# Reading side-chain swaps in a minibinder against an Arthrobacter SH3 domain-containing protein

Target sequence: MTSQSPESRLREAGTGRRAVVRYRIPGGLTDALGIITALDPDSCTLETRSGAVTIPWHLVTAGKPVPDPPARRARPGGGMLA

Starting binder sequence: SRENEEYAGEMIELQMEFKEKHPKIYRKNRREFLSFFDGWLQGGSVDSRQDLKEFQRFQRRALRLAAQ

The predicted pose of the binder on its target:
């Protein structure tokens, strides 16, 4: 039960979830980090801080939903307000 | 593994902040930024407390070198 494909893992997480996707580009690899906004048959789309990025599944080498950041001061009460 | 999740989440937030603030420096150092997440992305075990400190040190070093 250990590893899934990146596509399967991201589809299981679903749209609305924050994720990291690592994919091939000319000259190497890069990561996209953002909210999954689309999971299409041939690609996925993340909304990142610098805009939307659409990544063909065949270029994806890894992908995983991102945990929420921890409370840095160990304080109760949501430290992540908009 | 819960500790790994917490530290991985924090490192990812720091990467997002660095990429937004210093996109050219991020691109020049992309391979090393990616390497900090290799184990976590592959589903393996990542020791994250030391990795977080090393990541922060790496960010400061990248800024220092770019200023030269």
């Amino acid at each position: 039960m250990t590893s899934q494909s990146p596509e399967s893992r991201l589809r299981e997480a679903g749209t609305g979830r924050r994720a990291v996707v690592r994919y091939r580009i000319p000259g190497g690899l890069t990561d996209a980090l953002g909210i999954i906004t689309a999971l299409d048959p041939d690609s996925c789309t993340l909304e990142t801080r610098s805009g939307a990025v659409t990544i063909p599944w065949h270029l994806v080498t890894a992908g995983k939903p991102v945990p929420d950041p921890p409370a840095r001061r160990a304080r109760p009460g949501g430290g992540m307000l908009a | 593994s819960r500790e790994n999740e917490e530290y991985a989440g924090e490192m990812i937030e720091l990467q997002m902040e660095f990429k937004e603030k210093h996109p050219k420096i991020y691109r020049k150092n992309r391979r090393e930024f990616l390497s900090f997440f290799d184990g976590w992305l592959q589903g393996g075990s990542v020791d994250s407390r030391q990795d977080l400190k090393e990541f922060q040190r790496f960010q400061r070093r990248a800024l220092r070198l770019a200023a030269q």

The target is a histone acetyltransferase Rv0428c-like SH3 domain-containing protein from Arthrobacter, possibly just one domain of it. Its site spans strands and loops, where nonpolar Val20, Leu33, Val66 and Pro67 lie among charged Arg18, Arg22, Asp31, Arg49 and Lys64. The 68-residue binder meets this surface with its first two helices.

Every structure and outcome here comes from computation, and none has been measured. All swaps are in the binder, and each variant is built on and compared with the running best.

## Q42K

Problem: The binder's Gln42, in helix 2, has no lasting contact with the target. What does a lysine do here?

Solution: The swap is predicted to be tolerated, with no real change, and is not kept. Lys42 also makes no stable contact, so its charge probably has little to act on.

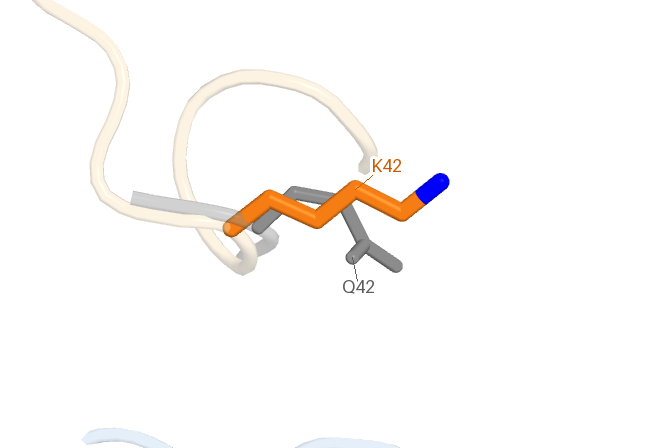
Q42K, with the old side chain gray and the new one orange; target residues, blue in these close-ups, are too distant to appear. Only one of the repeated predictions is pictured each time, with dashes for its possible hydrogen bonds; the text goes by what most predictions agree on, which may be fewer bonds.

## G9L + F37T

Problem: In helix 1, Gly9 only grazes the target's Pro67, and in helix 2, Phe37 only grazes its Arg22. How do leucine and threonine compare?

Solution: This pair is predicted to be advantageous and becomes the running best. Leu9 rests on the target's Leu33, Val66 and Pro67, while Thr37 hydrogen-bonds to its Arg22. The pose shifts, with the binder's Met16 gaining the target's Asp31 and its Ile12 losing Val66. Covering a nonpolar patch and partnering an arginine could both help, and their shares cannot be separated.

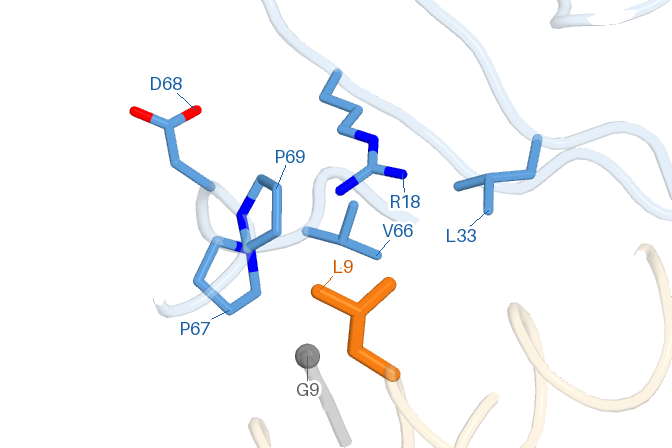
G9L among the target's Leu33, Val66 and Pro67.

## E6M

Problem: Glu6, in helix 1, holds no stable target contact in the running best. What follows from a flexible, nonpolar methionine?

Solution: The prediction is that methionine is tolerated but neutral, so Glu6 stays. Met6 lies against the target's Pro67 and Pro70, which suggests that extra contact along this loop need not bring a gain.

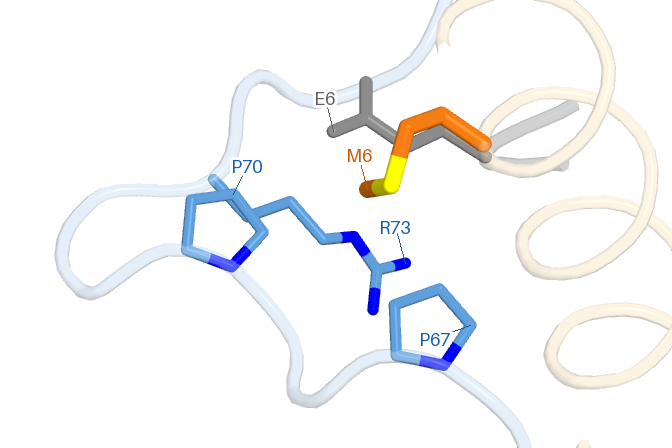
E6M near the target's Pro67, Pro70 and Arg73.

## E5L + W40N

Problem: Glu5, in helix 1, forms a salt bridge with the target's Lys64. Trp40, in helix 2, lies against the target's Val20, Lys64 and Val66 and makes a backbone hydrogen bond with Lys64. What happens with leucine and asparagine in their places?

Solution: Together they are predicted to be severely damaging and are discarded. The binder cannot be placed reliably, so no new contacts can be read. Leucine cannot form the salt bridge, and asparagine lacks tryptophan's broad nonpolar face; either loss or both may be responsible.

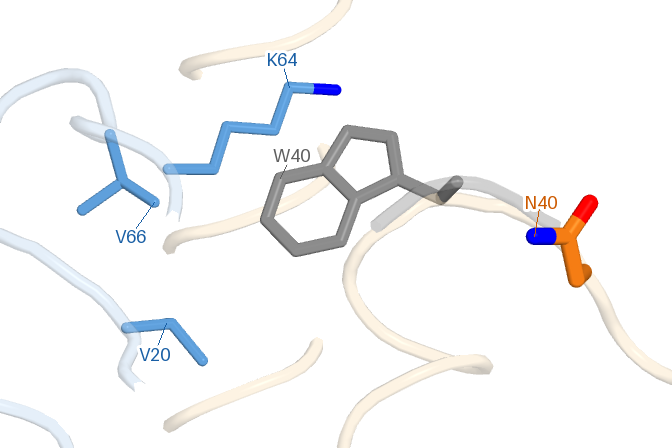
W40N laid onto the earlier design's pose, beside the target's Val20, Lys64 and Val66.

## E13D + R30Q

Problem: Glu13, in helix 1, pairs with the target's Arg18. Arg30, in helix 2, brushes the target's Ile25, Gly27 and Leu29. How does the binder fare with both side chains shortened?

Solution: The variant is predicted to be damaging and is dropped. In a shifted pose, Asp13 pairs with the target's Arg49 instead, and Gln30 touches its Gly28 and hydrogen-bonds to its Leu29 backbone. The binder's Gln15 and Leu41 pick up contacts, while its Ile12 leaves the target's Leu33. Losing the Arg18 bridge may matter, but this variant cannot apportion the cost.

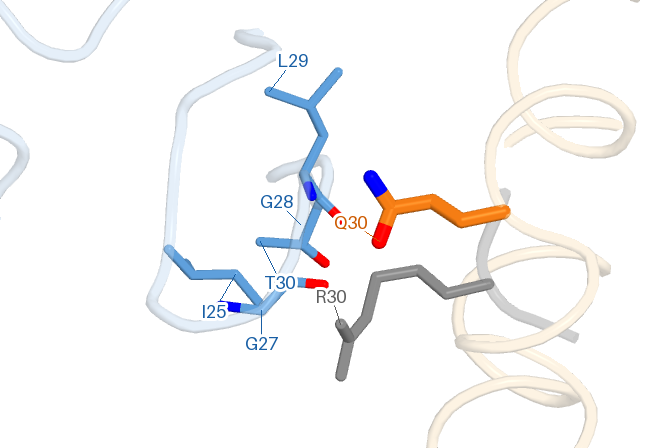
R30Q beside the target's Ile25, Gly27, Gly28, Leu29 and Thr30.

## E6R

Problem: The binder's Glu6 still has no regular partner on the target. What does reversing its charge do?

Solution: Arginine is predicted to be tolerated, without benefit, and is not adopted. Arg6 leans on the target's Pro69. Acidic, nonpolar and basic residues all fare alike here, so the position seems permissive.

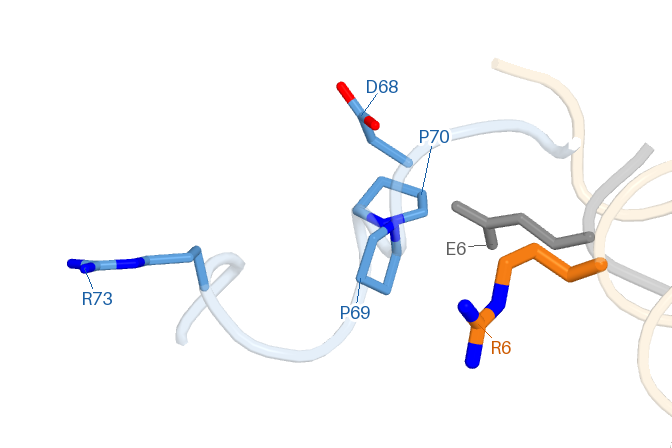
E6R near the target's Asp68, Pro69, Pro70 and Arg73.

## E13D

Problem: The binder's Glu13 bridges to the target's Arg18. Taken alone, what is the effect of keeping its charge but removing a methylene group?

Solution: By itself, E13D is predicted to be damaging, and Glu13 remains. Asp13 now pairs with the target's Arg73. Both aspartate variants abandon Arg18 for another arginine, which suggests that glutamate's reach matters and that salt bridges are not interchangeable.

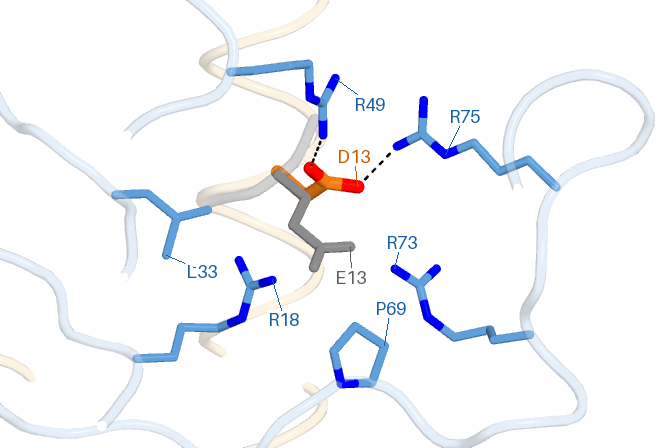
E13D with the target's Arg18, Arg49 and Arg73.

## E10R + G44E

Problem: Neither Glu10, in helix 1, nor Gly44, in a binder loop, keeps contact with the target. What comes of arginine and glutamate at these positions?

Solution: The two swaps are predicted to be advantageous together, giving a new running best. Neither new side chain has a lasting target contact, so the contacts do not explain the gain or show which swap supplies it.

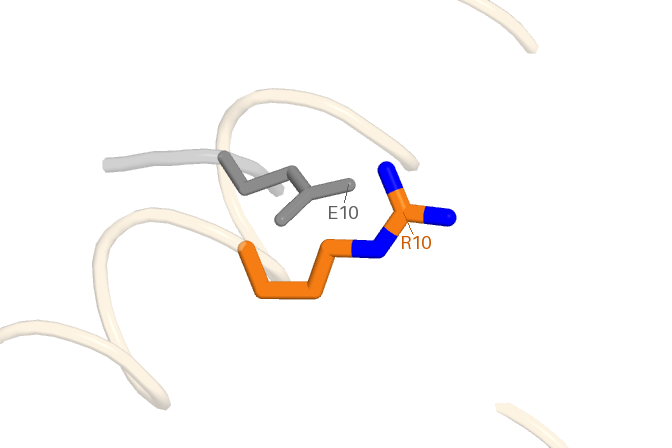
E10R, with no target residue near enough to be drawn.

## Q15Y

Problem: Gln15, in helix 1, sits in faint contact with the target's Asp31. What does a larger, aromatic tyrosine do?

Solution: Tyrosine is predicted to be tolerated, leaving the running best unchanged. Tyr15 lies against the target's Asp31 and hydrogen-bonds to it. However, the binder's Ile12 loses the target's Leu33 and its Leu34 loses Asp31, so gains and losses may cancel.

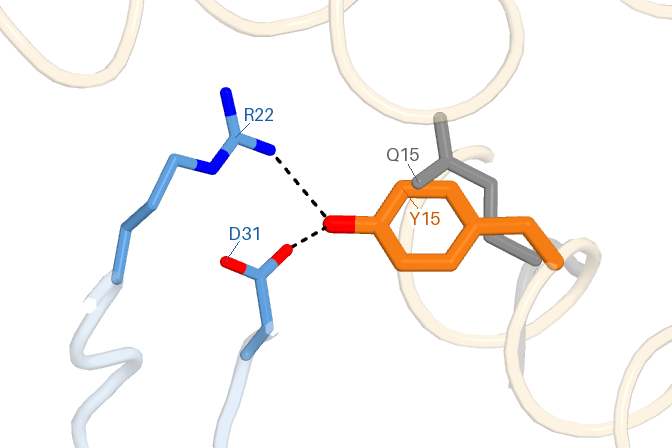
Q15Y near the target's Arg22 and Asp31.

## L41D + Q42K

Problem: Leu41, in helix 2, nestles against the target's Arg22, Ala62 and Lys64, while neighbouring Gln42 has no partner. How do aspartate and lysine suit these positions?

Solution: The combination is predicted to be severely damaging and is set aside. The pose moves: Asp41 keeps the target's Ala62 and bridges to its Arg9, but leaves Arg22 and Lys64. Lys42 remains unengaged, and the binder's Leu9 loses the target's Pro67. Since Q42K alone was neutral in the starting design, L41D is the likelier cause. Arginine and lysine have nonpolar stems, which leucine probably covers better than aspartate can.

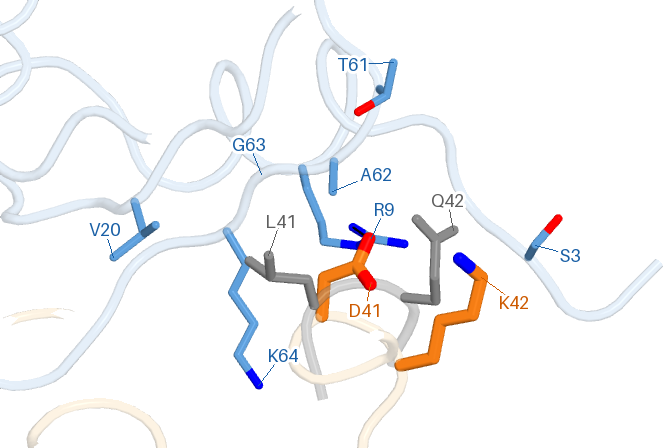
L41D + Q42K near the target's Arg9, Ala62 and Lys64.

## L34R

Problem: Leu34, in helix 2, presses on the target's Arg22, Leu29 and Asp31, and its backbone hydrogen-bonds to Arg22. What happens with arginine here?

Solution: A damaging effect is predicted, so Leu34 is retained. Arg34 preserves the backbone bond and the packing on the target's Arg22 and Leu29, and adds a bond to the Leu29 backbone. But the pose shifts, the Asp31 contact goes, and the new positive charge sits close to Arg22. Repulsion plausibly outweighs the added bond.

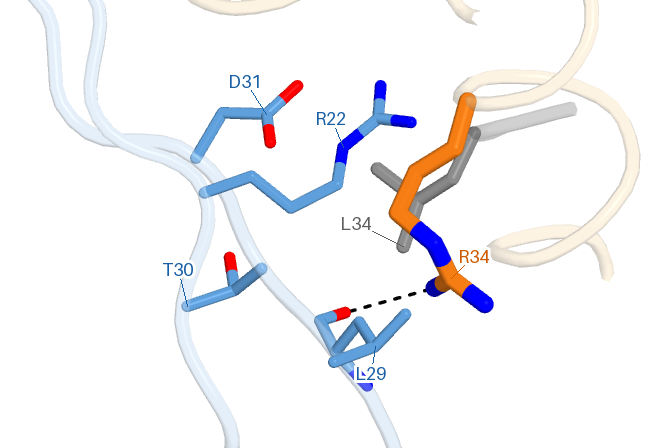
L34R among the target's Arg22, Leu29, Thr30 and Asp31.

## E20I

Problem: Glu20, in helix 1, forms a salt bridge with the target's Arg49. How does an uncharged, branched isoleucine compare?

Solution: The swap is predicted to be tolerated, making little difference, and is not carried forward. Ile20 has no stable target contact. The lost bridge apparently contributes little, perhaps because water competes well for these charges.

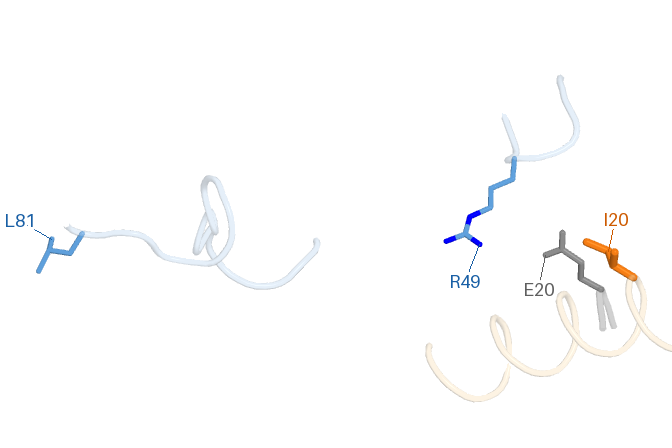
E20I near the target's Arg49 and Leu81.

## K19F

Problem: Lys19, in helix 1, touches Ala82 at the target's C-terminus. What does phenylalanine do in its place?

Solution: Phenylalanine is predicted to be severely damaging, and Lys19 stays. Phe19 finds no lasting partner, and the pose shifts. The binder's Leu41 loses the target's Ala62, although its Glu20, Tyr26 and Arg30 gain contacts. A rigid nonpolar ring may be ill suited to the area near the target's Thr30 and Asp31, but the contacts hardly explain so large a loss.

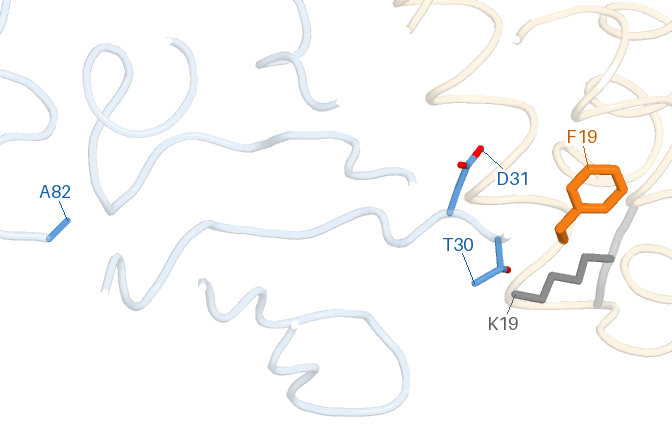
K19F near the target's Thr30, Asp31 and Ala82.

## R30Q + L41F

Problem: The binder's Arg30 skims the target's Ile25 and Leu29, and its Leu41 rests on the target's Arg22, Ala62 and Lys64. What follows from glutamine and phenylalanine?

Solution: This variant is predicted to be damaging and is not kept. Gln30 bonds to the target's Leu29 backbone, while Phe41 gains Val20 and Gly63 but loses Lys64. The binder's Lys19 gains a hydrogen bond to the target's Thr30, and its Leu34 loses Asp31. The ring may fit less well than leucine, but neither swap has been tried alone.

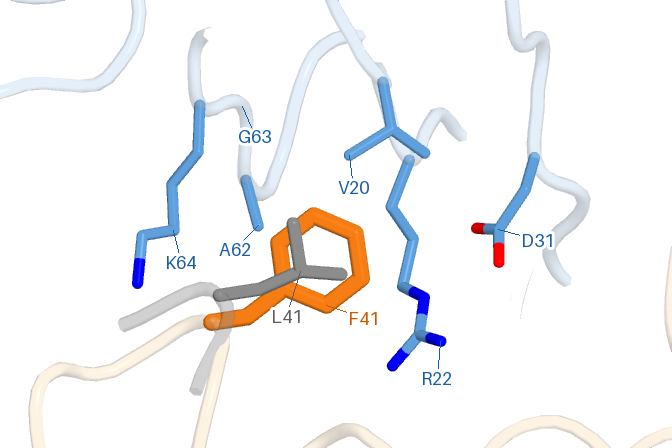
L41F among the target's Val20, Arg22, Ala62, Gly63 and Lys64.

## Q15E

Problem: The binder's Gln15 still only brushes the target's Asp31. What does glutamate, similar in shape but negatively charged, do here?

Solution: Glutamate is predicted to be strongly advantageous, and this variant becomes the running best. Glu15 lies against the target's Asp31 despite their like charges. The binder's Lys19 now hydrogen-bonds to the target's Thr30 and Asp31 backbone, and its Tyr26 also bonds to Thr30, while its Leu34 loses Asp31. Glu15 may help position Lys19, one helical turn away, as neutral glutamine and tyrosine would do less well. The benefit would then be indirect.

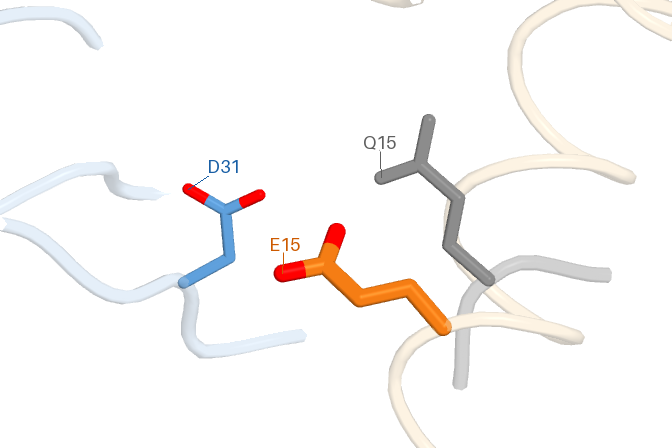
Q15E beside the target's Asp31.

## K19R + L52F

Problem: The binder's Lys19 hydrogen-bonds to the target's Thr30 and Asp31 backbone, while Leu52, in helix 3, has no regular target contact. How do arginine and phenylalanine fare?

Solution: The pair is predicted to be tolerated, with no net gain, and is not adopted. Arg19 keeps lysine's bonds, and Phe52 stays unengaged. The binder's Glu5 and Leu41 lose the target's Lys64, and its Met16 loses Leu33, at little apparent cost. A long, basic hydrogen-bond donor seems to suit position 19.

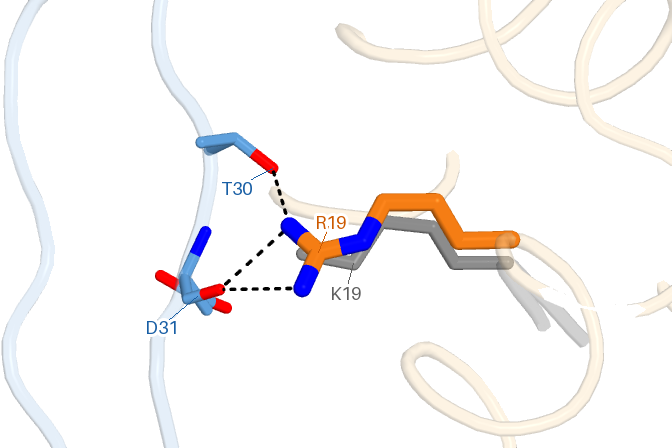
K19R beside the target's Thr30 and Asp31.

## The resulting design

The best design overall carries G9L + E10R + Q15E + F37T + G44E. It is predicted to be far better than the start, with a confidently modelled interface.

Final sequence: SRENEEYALRMIELEMEFKEKHPKIYRKNRREFLSFTDGWLQGESVDSRQDLKEFQRFQRRALRLAAQ

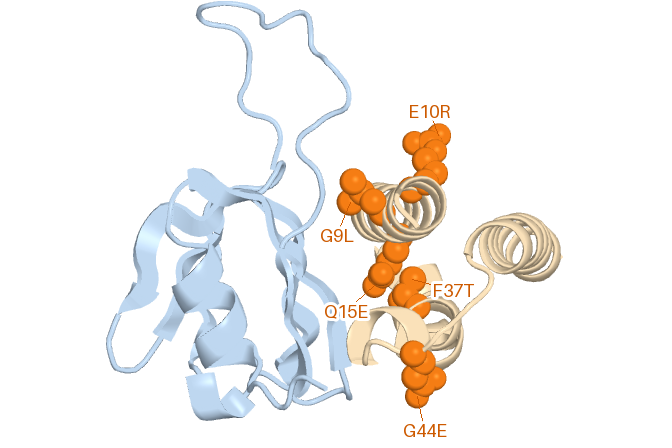
The whole final complex, with the target pale blue, the binder pale orange and the side chains that differ from the start as orange spheres.

## What this target wants from a binder

The predictions favor nonpolar cover over the target's Val20, Leu33, Ala62, Val66 and Pro67, supplied by the binder's Leu9, Ile12, Met16, Trp40 and Leu41. Around the target's Arg22, they favor a nonpolar Leu34, with Thr37 offering a hydrogen bond and Asp38 a salt bridge. Support for Leu9, Thr37 and Trp40 comes from paired swaps, and Ile12, Met16 and Asp38 are supported only by their modelled contacts.

Binder position 13 appears to need glutamate's length to reach the target's Arg18. Near the target's Thr30 and Asp31, the predictions favor Glu15 alongside lysine or arginine at binder position 19. Binder positions 6, 20 and 42 look permissive, and Arg10 with Glu44 is favored for reasons the contacts do not reveal.

The predictions disfavor aspartate at binder position 13 and probably at 41, arginine at 34, phenylalanine at 19, and the pairs E5L + W40N and R30Q + L41F. Here, a new contact is worth judging together with what it displaces and how its neighbours respond.